Nanobody design against a bacterial flavin reductase-like protein

The target is a bacterial protein containing a flavin reductase-like domain. All structures and binding outcomes here are computed, and none has been checked by experiment.

Target sequence: MKEVSYKDLKFNPFNLLGKEWMLLSAGNEPDGCNTMTISWGHLGCIWGHNDPTVVVYIRPNRYTKTFVDKEDYFTLCVMDASFKKQMAYLGSVSGRDEDKIGKTGLTKVFAENSIYFKEAKLVLVCKKQYAADLKESGFIDKEVFDQAYPNGDLHTMYVGKIEKILVRDDEYLGK

Starting nanobody: QVQLQESGGGLVQAGGSLRLSCAASGNIFNSPNSGWYRQAPGKEREFVAAILENGITFYADSVKGRFTISRDNAKNTVYLQMNSLKPEDTAVYYCASDFMEYWGQGTQVTVSS

Here is the predicted structure of the unmutated complex.
């Protein structure tokens, strides 16, 4: 994989998240790691001019949250369509109950102060800058709250600075 | 937005069949995956079956060959056909979508011996 600038990226973020999905991962080699598949989030800029950030959301009962809360970094990996079955599996089961990463045959890379997958097409290495639980009082459209949180399990929102971007090929690069 | 509602649960004798339905309020064919989970009293919720938007399916080992997950995009509904039911299948069954981001309220399945 090669490192690129965010200025070189070209893609539709709605397709990247909603159609291609991402693996959200955190951990370190001595203590272990976990991952989960996400199709929700944001790519943007905050707290600086041209300062690229991501926003991710994790419900309180997800095992990956314990790793994201402990670590300074998390990664987002976009995988080739040939890995759709592995990604669906990773998004369907808990790492508390089994070694789900091992069952996929994906190769862990402990680098960049974090953990990502060798097979990824795109890796965003993100340093946490801000975390806060969503609050019921913040929902202006109460139907959104009622539909998403009938069990009161509001997401924690994490803002991460994109510190490094790795690509495998030219798929996500402008020409 | 997606809201999920399970139906089709009930009491059945061992060896019997049930078909669970999960009706969605949003467009279910836009969901990256849908799945069924179950929780027996005093146990953790466990994976049962999943179906991807492209139709690929997976099953827990305990239900392979007995259960079939399917989807009808025109009816915005996901199904779980449960055959050869055993008392060990007794649980509250939940459907979920979008990688466990949306959950239904559950439907009780009770299998008597």

Residues are numbered sequentially along each chain, without an antibody numbering scheme.

The starting nanobody reaches into the site with CDR3. Its Phe99 sits among target Trp21, Thr37, Ser39, Ala88 and Gly91, while its Glu101 and Tyr102 lie against target Trp40. From CDR2, Leu52 and Phe58 rest on the target helix bearing Ala88. CDR1 touches target Trp21 and Ser92, and framework residues Tyr37 and Phe47 also meet Ser92. Every mutation below is in the nanobody.

Variant 1. N30F changes a CDR1 residue with no lasting target contact. E101D shortens a CDR3 glutamate that touches target Trp40, hydrogen-bonds to His155 and forms salt bridges with Arg59 and Arg62. Predicted binding is improved, and both are kept. Phe30 stays off the target. Asp101 gives up the salt bridges but retains Trp40, His155 and a backbone hydrogen bond to Arg59. Nanobody Asp98, Trp103 and Gly104 gain contacts with target Trp40, Arg59 and Asn151, respectively. The shorter acid may let the loop settle closer, though its effect cannot be separated from that of Phe30.

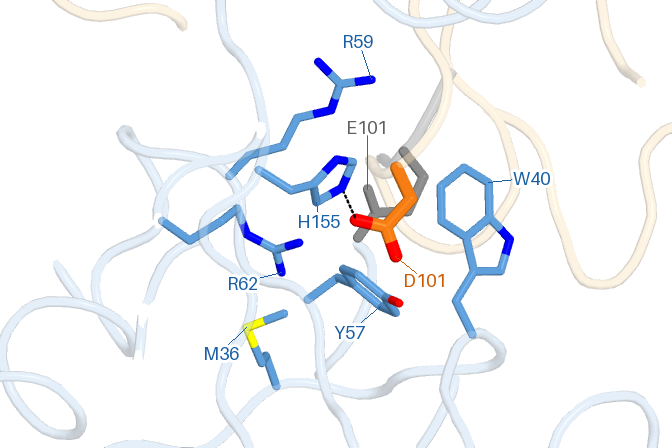
E101D near target Trp40, Arg59, Arg62 and His155, with the old side chain gray, the new one orange and target residues blue. Only one of the repeated predictions is pictured each time, with dashes for its possible hydrogen bonds; the description keeps to bonds found in a majority of the models.

Variant 2. P32V replaces a CDR1 proline lying against target Trp21 and Ser39, and E53D shortens a CDR2 residue with no stable contact. The variant ranks lower than the best design so far and is dropped. Asp53 gains a salt bridge to target Lys84, but Val32 keeps only Trp21, and nanobody Phe99 leaves Ala88. An exposed ion pair may be poor compensation for proline's fit and rigidity.

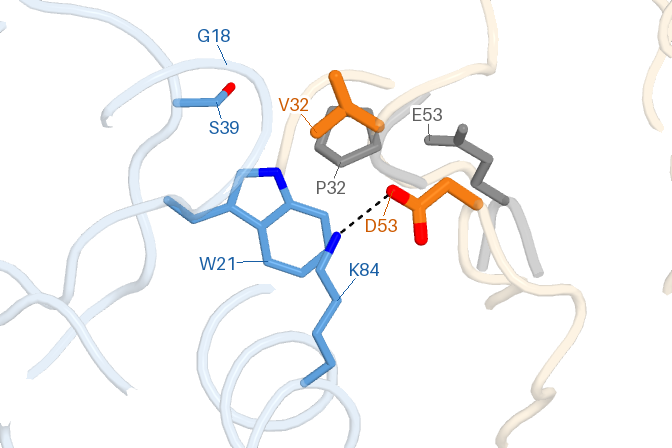
P32V and E53D with target Trp21, Ser39 and Lys84.

Variant 3. D101L removes the aspartate beside target Trp40, Arg59 and His155, while Y102L removes the ring against Trp40 and Ala148. A large predicted loss follows, and neither is retained. No reliable binding arrangement emerges, so there are no new contacts to read. Leucine offers neither an acid for this basic patch nor an aromatic face for Trp40, and either could matter.

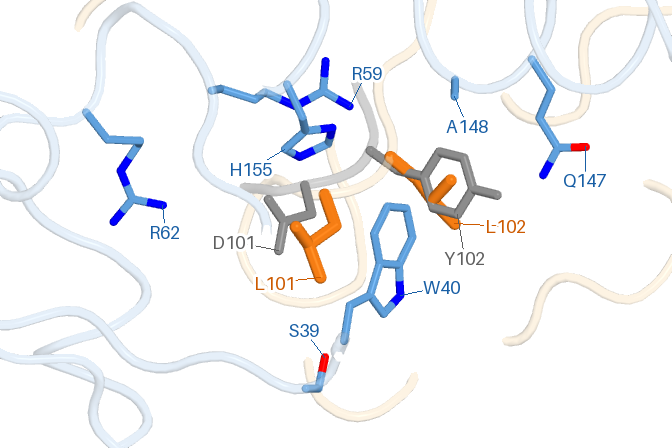
D101L and Y102L beside target Trp40, Arg59, Ala148 and His155.

Variant 4. N33E alters the CDR1 asparagine that hydrogen-bonds to target Ser92, and A50L enlarges a CDR2 alanine that just grazes it. Predicted binding is reduced, so both are discarded. Glu33 finds no partner. Leu50 reaches target Ala88, but nanobody Phe99 loses that contact, Phe58 loses Tyr89 and Gly104 loses Asn151. The added bulk may displace its neighbors, and a charge may suit position 33 poorly.

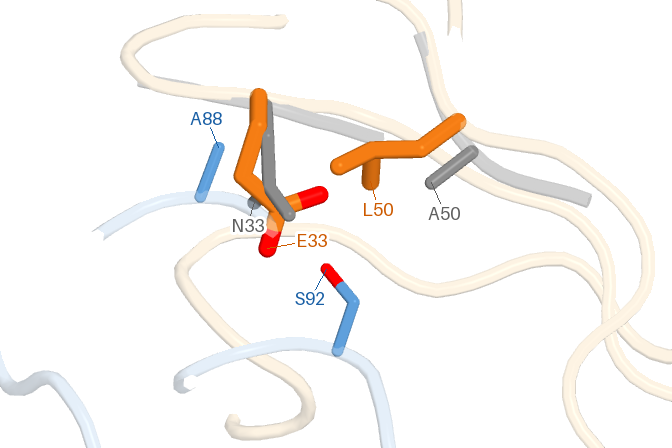
A50L and N33E near target Ala88 and Ser92.

Variant 5. F99H changes the ring nestled between target Trp21, residues 37 to 39, Ala88 and Gly91. D101F replaces the aspartate by Arg59 and His155. This pair ranks far lower and is set aside, with no dependable docking predicted. A more polar ring in the pocket and a hydrophobic one by the arginines are both plausible causes.

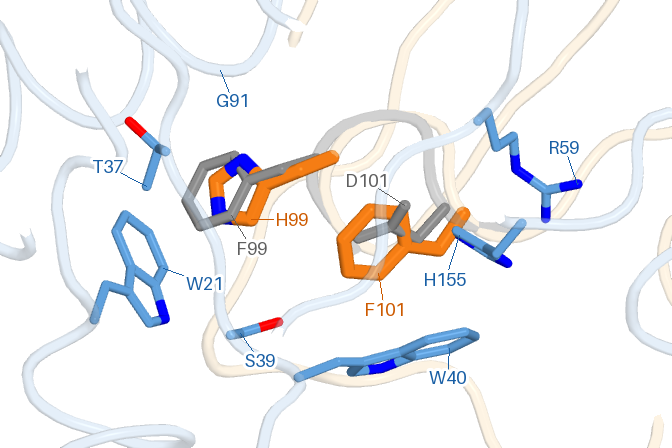
F99H and D101F with target Trp21, Thr37, Trp40, Arg59 and Gly91.

Variant 6. F58D puts an acid in place of the CDR2 ring covering target Lys85, Ala88 and Tyr89. D101Y puts a ring in place of the acid by Trp40 and His155. Predicted binding is sharply reduced, and neither carries forward. The model cannot place this nanobody with confidence. Stripping the hydrophobic cover from the helix may contribute, as may crowding at position 101.

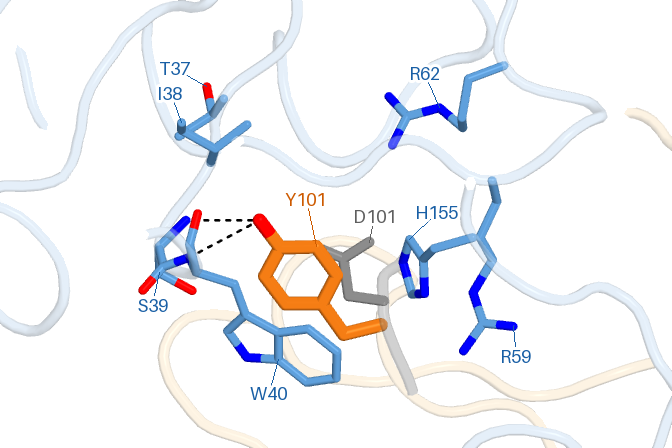
D101Y beside target Trp40, Arg59, Arg62 and His155.

Variant 7. F29S removes a CDR1 ring that has no persistent target contact, and L52I reshapes the CDR2 leucine resting on target Ala88. The result is a predicted gain, making this the best design so far. Ser29 stays clear of the target and Ile52 still meets Ala88, while nanobody Phe99 loses its contact there. The contacts do not explain the gain.

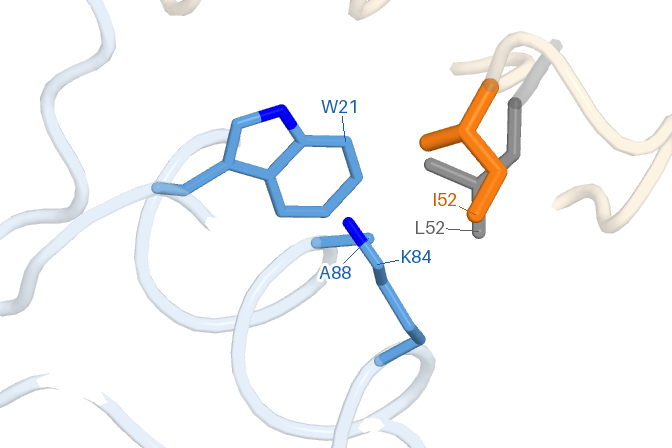
L52I near target Trp21, Lys84 and Ala88.

Variant 8. N33S shortens the residue hydrogen-bonded to target Ser92, and D101Y again replaces the aspartate by Trp40, Arg59 and His155. The variant ranks far lower and is not kept. Ser33 makes no lasting contact. Tyr101 lies against Trp40 and His155 and retains the backbone bond to Arg59, while nanobody Asp98 gains a bond to target Ser39. The ring can evidently be accommodated, so the cost may lie in the lost charge or side-chain hydrogen bonds.

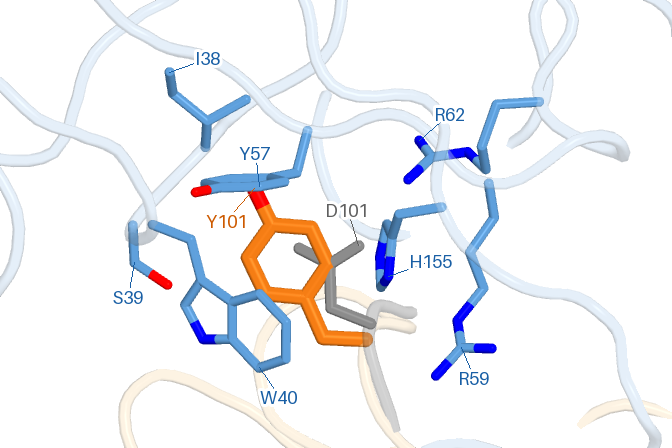
D101Y among target Ser39, Trp40, Arg59, Arg62 and His155.

Variant 9. D98I and D101I replace the CDR3 aspartates that touch target Trp40, the first hydrogen-bonding to it and the second to Arg59 and His155. Predicted binding is reduced, and both aspartates stay. The nanobody docks differently, with Ile98 at target Trp21, Ala88 and Ser92, and Ile101 at Arg62 and residues 92 to 94. The acids probably help set the loop's position.

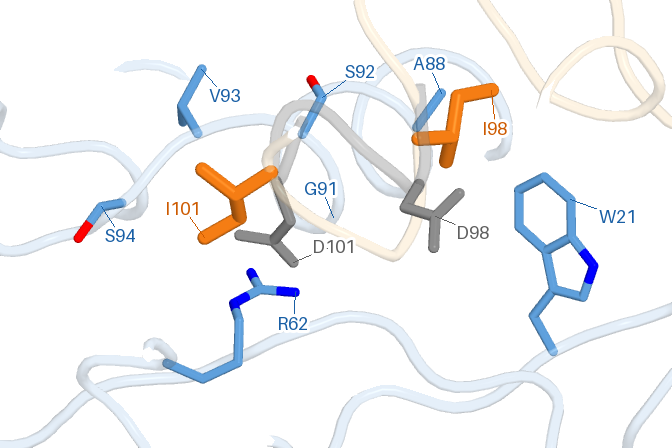
D98I and D101I with target Trp21, Arg62, Ala88 and Ser92, the old binder laid onto the new pose.

Variant 10. F58Y adds a hydroxyl to the ring on target Lys85, Ala88 and Tyr89, and D101E lengthens the acid beside Arg59. This brings a predicted loss, and both are left behind. Tyr58 no longer touches Ala88. Glu101 recovers the arginine salt bridges, but nanobody Trp103 and Gly104 lose the contacts they gained in variant 1. That reversal suggests aspartate seats the loop better, although Tyr58 may share the cost.

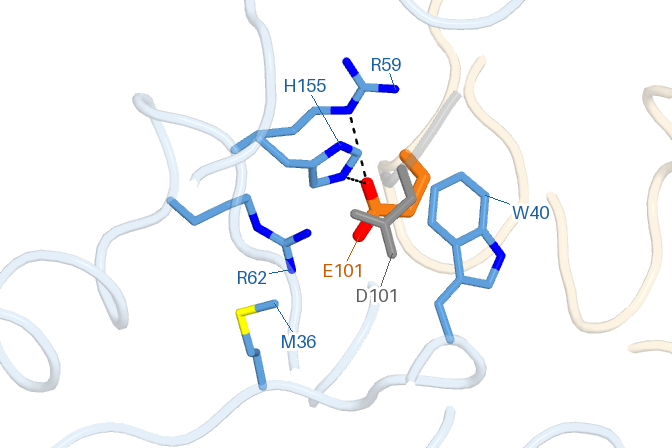
D101E near target Trp40, Arg59, Arg62 and His155.

Variant 11. F58L trims the ring on the target helix around Ala88, and F99Y adds a hydroxyl to the ring between target Trp21, Thr37, Ser39 and Gly91. Modest as these look, the predicted loss is large, and neither is adopted. No trustworthy complex is obtained. The pocket may reject a polar group, or leucine may cover the helix too poorly.

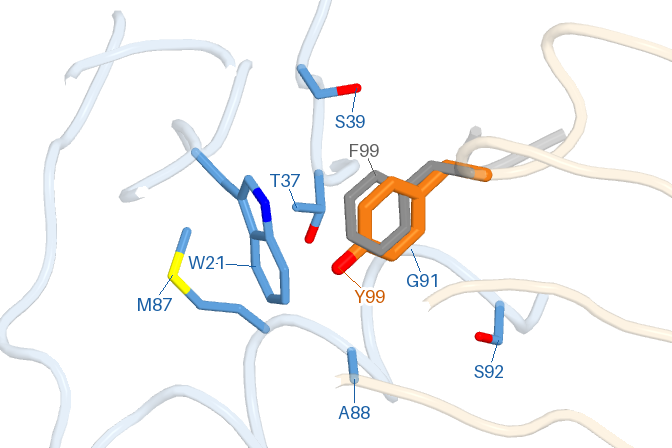
F99Y among target Trp21, Thr37, Ser39 and Gly91, the variant laid onto the earlier design's pose.

Variant 12. N33L replaces the asparagine bonded to target Ser92, T57A trims a CDR2 residue without a stable contact, and M100P replaces the CDR3 methionine against Arg62 and Ser92. Predicted binding is improved, and all three carry forward. Leu33 meets target Trp21 and Ala88, Ala57 brushes Lys85, and the Pro100 backbone hydrogen-bonds to Arg62. Nanobody Ile52 gains Lys84 and Phe58 gains Ser92, while Asp98 loses Trp40 and Asp101 loses His155. Hydrophobic packing and a stiffer loop may together outweigh the lost bonds.

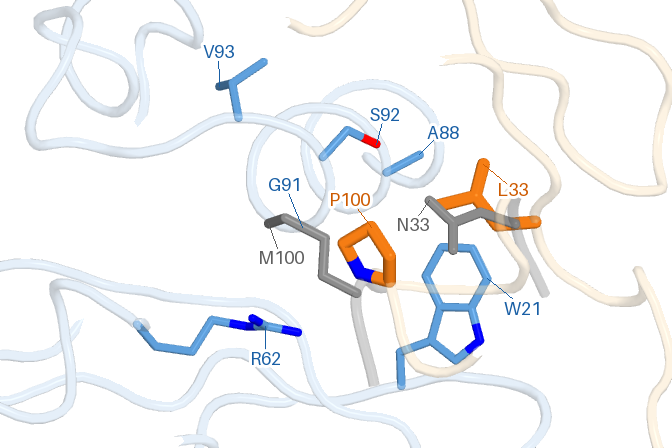
M100P and N33L with target Trp21, Arg62, Ala88 and Ser92.

Variant 13. In CDR1, I28T changes a residue that only skims target Gln147, and S34M changes one with no lasting contact. The variant ranks higher and becomes the best design so far. Neither new side chain holds on to the target, so the contacts leave the gain unexplained.

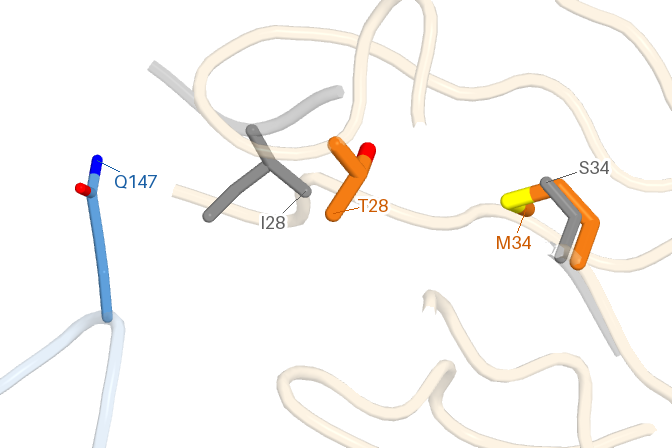
I28T and S34M, shown with target Gln147.

Variant 14. N27A removes a CDR1 hydrogen bond to target Gln147, A50S adds a hydroxyl to the alanine grazing Ser92, and Y102R replaces the ring against Trp40, Gln147 and Ala148. Predicted binding is greatly reduced, and none is kept. Ala27 loses contact, and Arg102 only brushes target Trp40, Arg59 and Gln147. Ser50 bonds to Ser92 and other hydrogen bonds appear, but nanobody Ile52 loses Lys84 and Phe58 loses Ser92. Trading aromatic packing for a positive charge near Arg59 is a likely contributor.

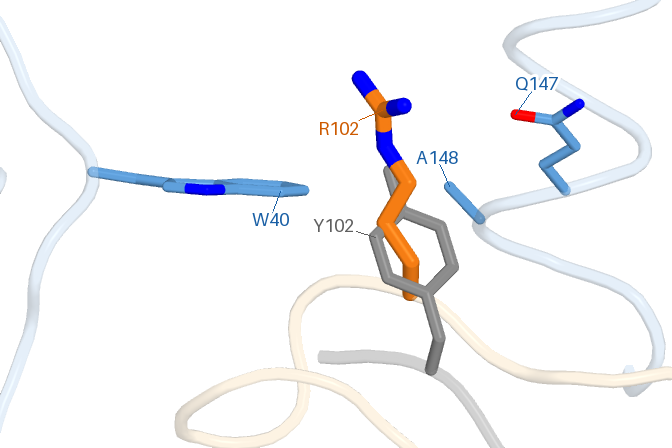
Y102R beside target Trp40, Gln147 and Ala148.

Variant 15. F99S removes the ring in the pocket by target Trp21, P100Q replaces the proline bonded to Arg62, and D101W replaces the aspartate by Trp40 and Arg59. The variant ranks far lower and is dropped. Ser99 has no stable contact, Gln100 scarcely reaches Arg59, and Trp101 keeps only the backbone bond to it. Emptying the pocket probably matters, though the three effects are entangled.

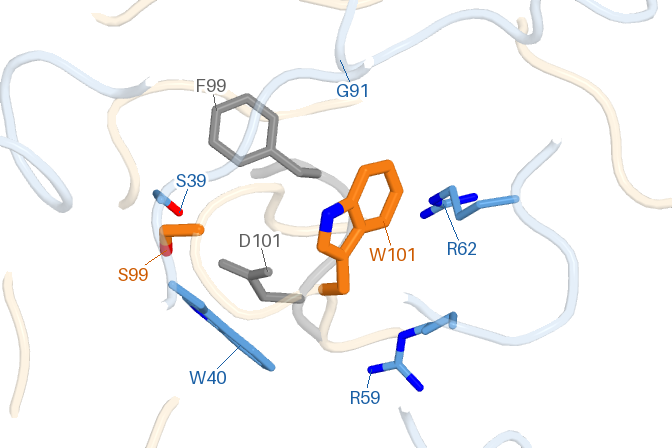
F99S and D101W with target Ser39, Trp40, Arg59 and Gly91, the old binder laid onto the new pose.

The best design overall is variant 13, which carries I28T, F29S, N30F, N33L, S34M, L52I, T57A, M100P and E101D. It ranks far higher than the start, and its interface is predicted with confidence.

Final nanobody: QVQLQESGGGLVQAGGSLRLSCAASGNTSFSPLMGWYRQAPGKEREFVAAIIENGIAFYADSVKGRFTISRDNAKNTVYLQMNSLKPEDTAVYYCASDFPDYWGQGTQVTVSS

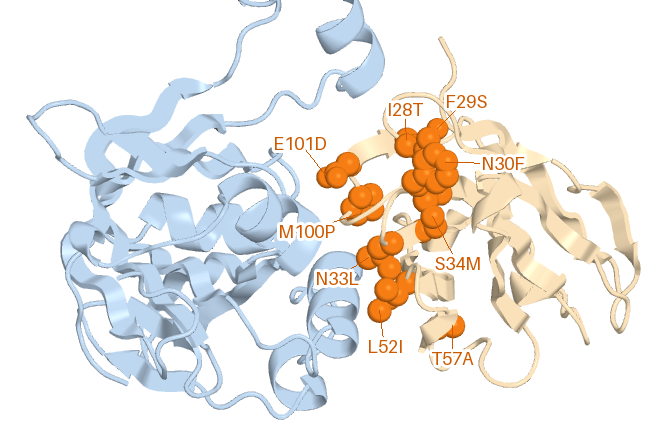
The whole final complex, with the target pale blue, the nanobody pale orange and side chains that differ from the start as orange spheres.

No mutation was tested alone, so the preferences of single positions remain inferences. The predictions favor a CDR3 with phenylalanine at 99, filling the pocket between target Trp21 and Gly91, and tyrosine at 102 against Trp40. Between them, a rigid Pro100 and a short, acidic Asp101 present their backbone to target Arg62 and Arg59. The target helix from Lys84 to Ser92 appears to prefer hydrophobic cover from nanobody Leu33, Ile52 and Phe58, with a small alanine at 50. Nanobody Pro32 is worth keeping against Trp21, as are framework Tyr37 and Phe47 at Ser92.

The predictions disfavor replacing the rings at 58, 99 and 102, even conservatively, and putting hydrophobic or aromatic side chains at 101. They also give little reason to chase extra salt bridges or hydrogen bonds at the expense of existing packing.